# Tuning a minibinder against a blue copper domain protein

An aspartate just past the end of a short, tyrosine-bearing strand marked this site on the target, a blue (type 1) copper domain-containing protein from Alphaproteobacteria. All structures and binding effects described here were computed, not measured in a laboratory.

Target sequence: MLQRYYIKDRISEELQVEMLEMSYSPEILYSEVGDKIIWPKSKGHNVEFIAGPTGFSPPKRSKMNKQFDVVLDIPGVYYYWCTPHKGTGMIGLIVVGKDISNKNEISNAKAVGKSKKKLAGLIEKLND

Starting binder: QPLVVNPGSATPEEIEEMRELLRRYRIRLSRLRKALAQASSPDVRARLRRYIRETERKYRFVRAVLRLALQ

Backbone model:
Amino acid sequence: MLQRYYIKDRISEELQVEMLEMSYSPEILYSEVGDKIIWPKSKGHNVEFIAGPTGFSPPKRSKMNKQFDVVLDIPGVYYYWCTPHKGTGMIGLIVVGKDISNKNEISNAKAVGKSKKKLAGLIEKLND
Amino acid sequence: QPLVVNPGSATPEEIEEMRELLRRYRIRLSRLRKALAQASSPDVRARLRRYIRETERKYRFVRAVLRLALQ
Repeated sequence: MLQRYYIKDRISEELQVEMLEMSYSPEILYSEVGDKIIWPKSKGHNVEFIAGPTGFSPPKRSKMNKQFDVVLDIPGVYYYWCTPHKGTGMIGLIVVGKDISNKNEISNAKAVGKSKKKLAGLIEKLND
Repeated sequence: QPLVVNPGSATPEEIEEMRELLRRYRIRLSRLRKALAQASSPDVRARLRRYIRETERKYRFVRAVLRLALQ
């Protein structure tokens, strides 16, 4: 009569975002709460978080040419860019826990150059 | 895939995974509680309280299973 217990969470789901010439791939990442998100190193690129859900404390901007990892524990939409390429539209979103409740706040976040139109377009895709 | 544990025969790997889950839940709770303290919108506060309660339930459950496994 051994009792079995069912723990639904698992450790070590890892998701990757590639840093391409002038874009992230995918540009919108869907993540569960607690997933580890990895940007493998890529020459000339980094990750700088610009906005997220209430209470999010952005990590320090990642170093150029280095891998960057993060775990995002607050459900919601997160917005980041490549620091040197923010004006050319090299931005990305992460949706954590299927929570898009803060998308309007993100749509009003800081954007420069081509990233303004790009951000609006990415936010619109969240409405599917 | 869920982690299925029989406490009477839990492996060292299963025990370590439960310990790591508890560490992750504590960090998550700390972050969620800090976010709640900063939030003013009733809708945002209600969502954060729901996430906190859910995480607290997961924490208590895994801790209870781990305690049985360590008897």

That aspartate, target D9, was held by binder Y25 and K58. The 71-residue binder paired its own strand with target Y5 and I7 and laid two helices across the neighboring loops. Each mutant was built on, and compared with, the best design so far.

## The helix edge and the N-terminal strand

Q38M was predicted to be neutral. The first helix's glutamine had only grazed target T54 and G55, and methionine made no lasting contact, so there was apparently little to lose. The mutation was dropped.

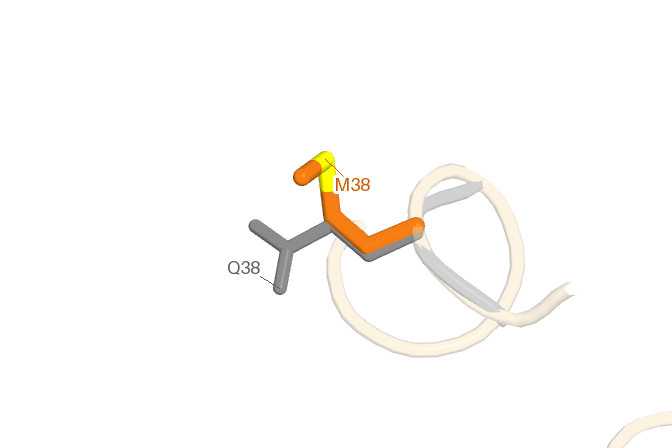
Q38M with the old binder overlaid on the new pose, the old side chain gray and the new one orange; target residues, blue in the close-ups, are too distant to appear here. Only one of the repeated predictions is pictured each time, with dashes for its possible hydrogen bonds; only those that persist from model to model count as bonds in the text.

L3M was also predicted to leave binding unchanged, and was not kept. Methionine preserved the strand's backbone hydrogen bond and packing with target I7 but lost leucine's contact with target R10. Binder F61 also left target I7.

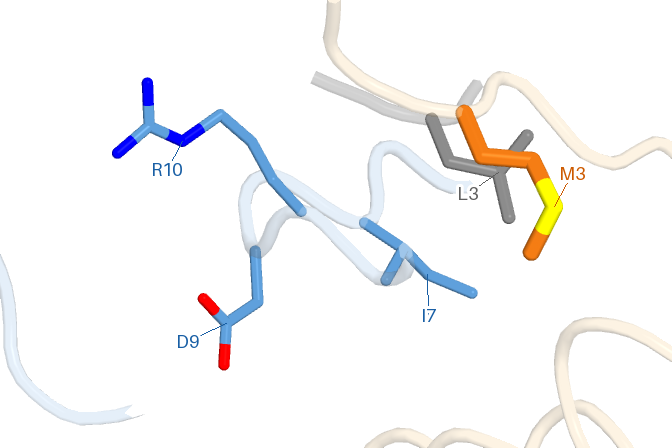
L3M beside target I7, D9 and R10.

For P2G+E20L, the prediction was neutral. Glycine traded proline's packing on target Y6 for a backbone hydrogen bond to it, while leucine in the first helix rested on target I11 as glutamate had. Neither mutation was retained.

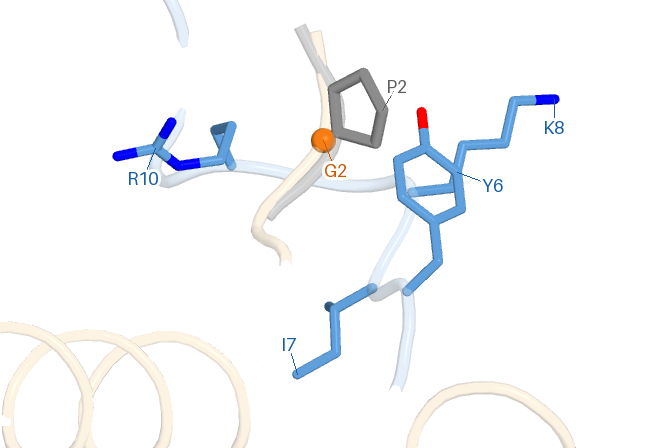
P2G with target Y6, I7, K8 and R10.

P2L was predicted to be neutral too. Leucine lay against target K8 and D9 instead of Y6, and binder Q1 and L3 shifted from target R10 to I11. The N-terminus seemed able to exchange contacts without net gain, and the starting design stayed.

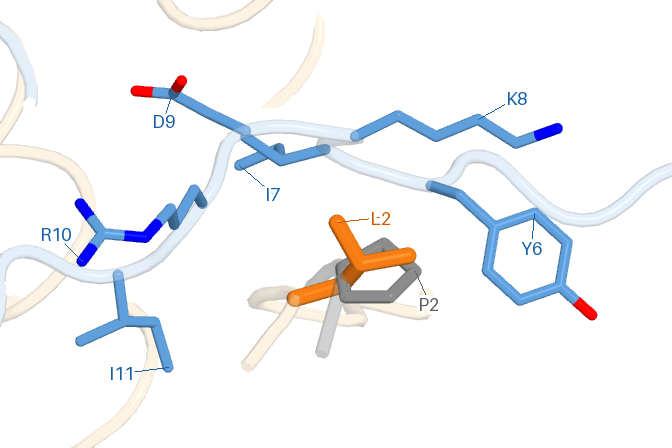
P2L alongside target Y6 through I11.

## The loops around target T54 and I11

V44E was predicted to boost binding. Valine in the second helix had hardly reached target T54, whereas glutamate packed against it and formed a hydrogen bond. A longer side chain with a carboxylate plausibly suited the threonine's hydroxyl. Although binder Q1 lost its hydrogen bond to target R10, this became the best design so far.

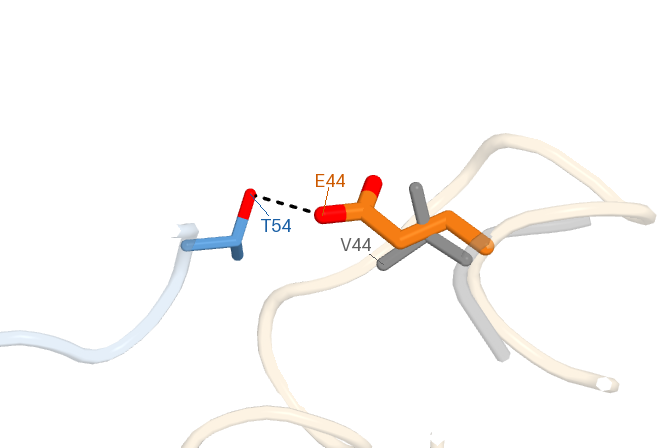
V44E next to target T54.

E17P had no predicted effect on binding and was set aside. Proline in the first helix kept the packing on target I11 but gave up glutamate's hydrogen bond to that residue's backbone and its salt bridge with target R10. A new salt bridge from binder R28 to target D9 may have compensated.

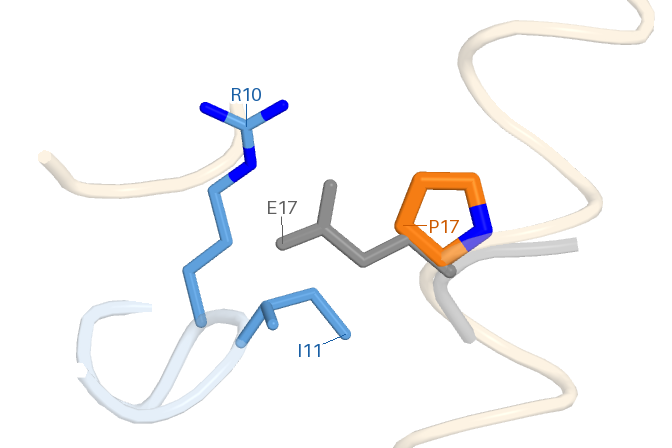
E17P with target R10 and I11.

R24Q+A39L was predicted to diminish binding sharply. Arginine had packed on target V71, but glutamine turned toward target I11 and S12, hydrogen bonding with the latter. In the loop between the helices, leucine packed on target G55 where alanine had brushed T54. Elsewhere, binder Y51 lost its hydrogen bond to target D99. The rearrangement could not be assigned to either mutation alone, and both were discarded.

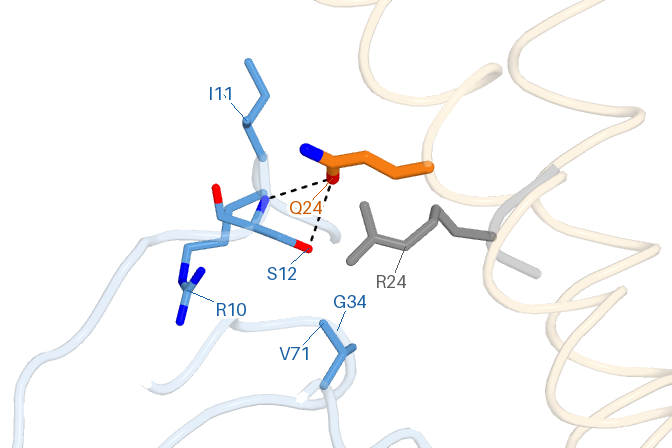
R24Q among target R10, I11, S12, G34 and V71.

## The target strand and the patch at I74

Q38W+F61Q was predicted to be strongly deleterious. Tryptophan, despite its size, only skimmed target T54. In the second helix, glutamine replaced phenylalanine's packing on target Y5 and I7 with a hydrogen bond to the target Y6 backbone. A polar group may have fitted this hydrophobic surface poorly, though the tryptophan could also have contributed. The pair was rejected.

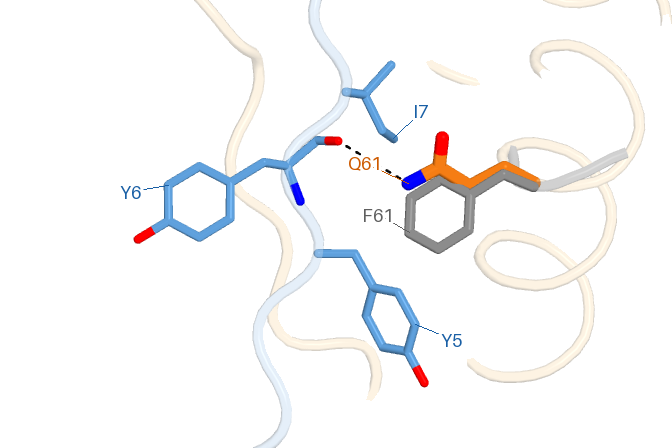
F61Q facing target Y5, Y6 and I7.

N6V was predicted to be neutral and went no further. Asparagine, just beyond the binder's strand, had packed on target L2. Valine added contact with target R4, but extra packing at the target's N-terminus apparently counted for little.

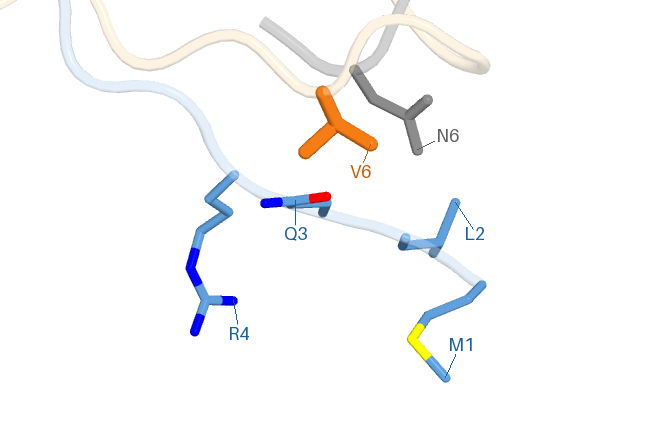
N6V near target M1, L2, Q3 and R4.

F61L likewise left predicted binding about the same, and was not adopted. Leucine lost the packing on target Y5 and I7 and only brushed Y5 and Y6, while binder R28 gained a salt bridge to target D9. The ring therefore looked dispensable, so its loss alone probably did not explain Q38W+F61Q.

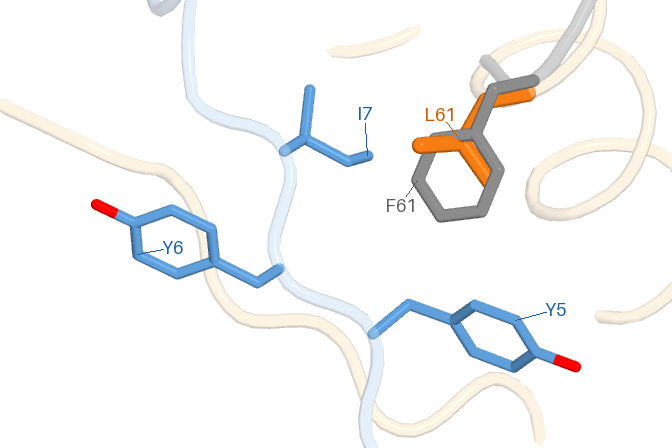
F61L with target Y5, Y6 and I7.

L3M+L48F was predicted to be beneficial. Methionine matched leucine's contacts with target I7 and R10. In the second helix, L48 had scarcely reached target I74, but phenylalanine packed on both I74 and T54, while binder L32 lost its contact with I74. Since L3M alone had been neutral in the starting design, the larger ring spanning those two target residues was the likelier cause. Both mutations joined V44E in the best design so far.

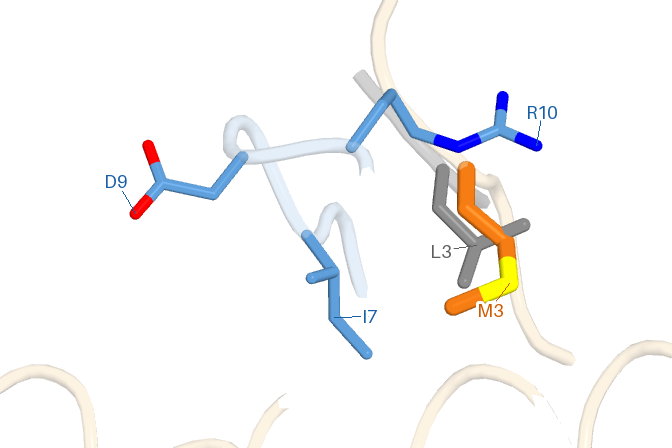
L3M, from the double mutant, with target I7, D9 and R10.

Predicted binding diminished with V4L+F48I. Leucine packed on target R4 and Y6 just as valine had, but the shorter, branched isoleucine kept no steady contact with the target. Binder L32 returned to target I74, and binder R47 lost its packing on target S101. The result fitted a need for reach at position 48, although V4L was not tested separately. Neither mutation was kept.

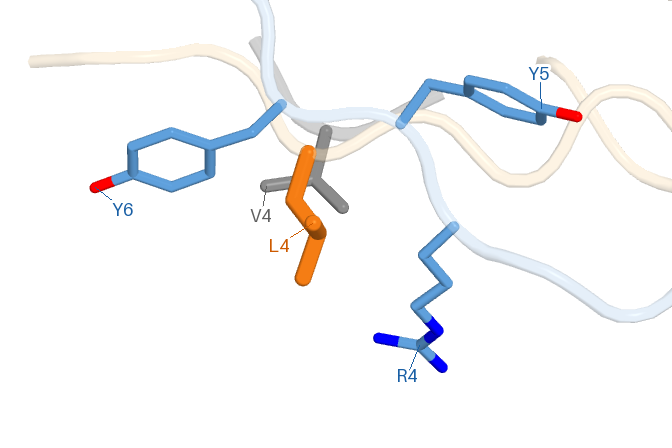
V4L against target R4, Y5 and Y6.

## The polar contacts and the loop at target G55

E17D+Y25H was predicted to be deleterious and was discarded. The shorter aspartate still touched target I11 but lost the hydrogen bond to its backbone and the salt bridge with target R10. Histidine kept tyrosine's hydrogen bond to target D9 without the packing. E17P had shed the same polar bonds harmlessly in an earlier design, which cast some suspicion on Y25H without isolating it.

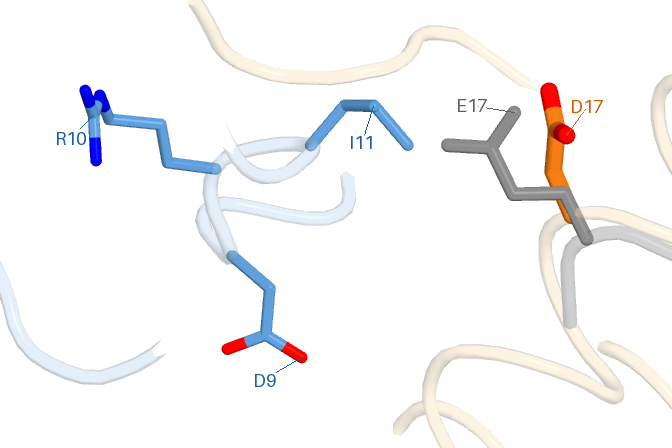
E17D with target D9, R10 and I11.

A large drop in binding was predicted for N6D+A35P, which was also rejected. Aspartate, like asparagine, only grazed the target's N-terminus, and proline packed on target G55 and I74 more closely than alanine had. Binder Q1 and E17 lost hydrogen bonds to target R10 and I11, respectively. The local contacts did not explain the drop, though proline may have strained the first helix.

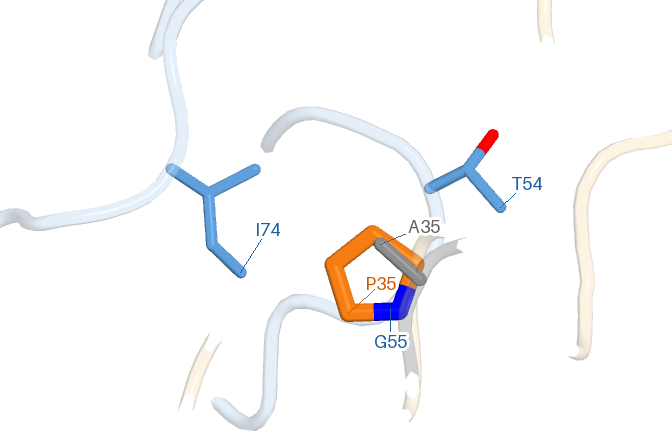
A35P beside target T54, G55 and I74.

R47M on its own was predicted to diminish binding greatly. This second-helix arginine had formed a salt bridge with target D99, and both hydrogen bonded with and packed on target S101. Methionine barely reached either. With no other contacts changing, loss of the charged, hydrogen-donating group was the likely cause, and arginine stayed.

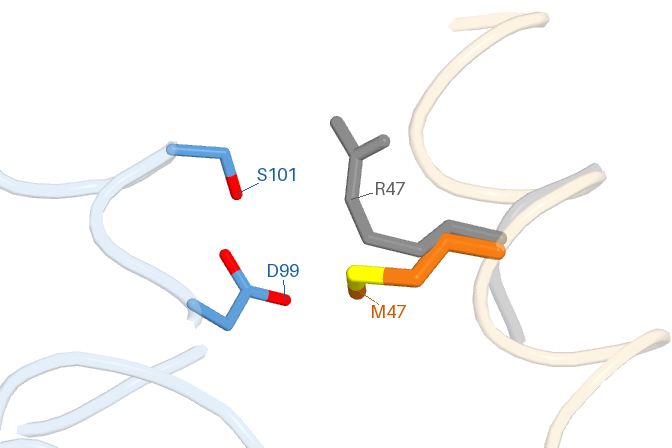
R47M facing target D99 and S101.

Q38L was predicted to be neutral and was not kept. Glutamine had by then formed a hydrogen bond to the target G55 backbone, whereas leucine only brushed T54 and G55. That bond seemed to matter little, though a new one from binder K34 to target S57 may have offset its loss.

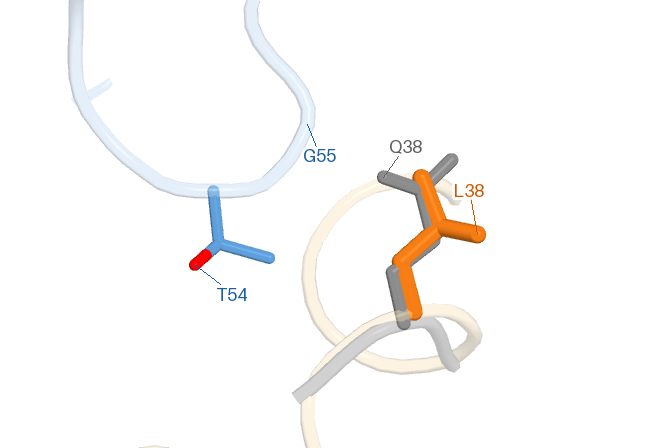
Q38L near target T54 and G55.

## What the target wants from a binder

The best design overall carried L3M+V44E+L48F and was predicted to bind far better than the start, with a confidently modelled interface.

Final binder: QPMVVNPGSATPEEIEEMRELLRRYRIRLSRLRKALAQASSPDERARFRRYIRETERKYRFVRAVLRLALQ

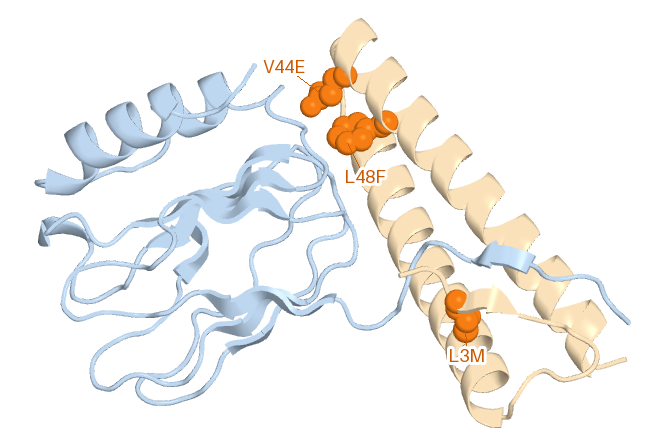
The final complex, with the target pale blue, the binder pale orange and the side chains that differ from the start as orange spheres.

The predictions favored a second helix that reached the target's loops. The clearest evidence supported glutamate at binder position 44 to hydrogen bond with target T54, and arginine at 47 for target D99 and S101. A large aromatic at 48, spanning target T54 and I74, was supported less directly.

These sat on a framework retained throughout. Binder positions 3 and 5 paired with the target strand, and hydrophobic M18, V62, V65 and L68 covered target Y5 and I7. Binder Y25 and K58 held target D9, while binder R28 and R31 met target D73, although most of these residues were never varied.

Binder positions 2, 3, 6, 17, 20, 38 and 61 each tolerated some substitution without predicted gain. The predictions argued against methionine at 47 and, with the blame unresolved within each pair, against R24Q+A39L, Q38W+F61Q, V4L+F48I, E17D+Y25H and N6D+A35P.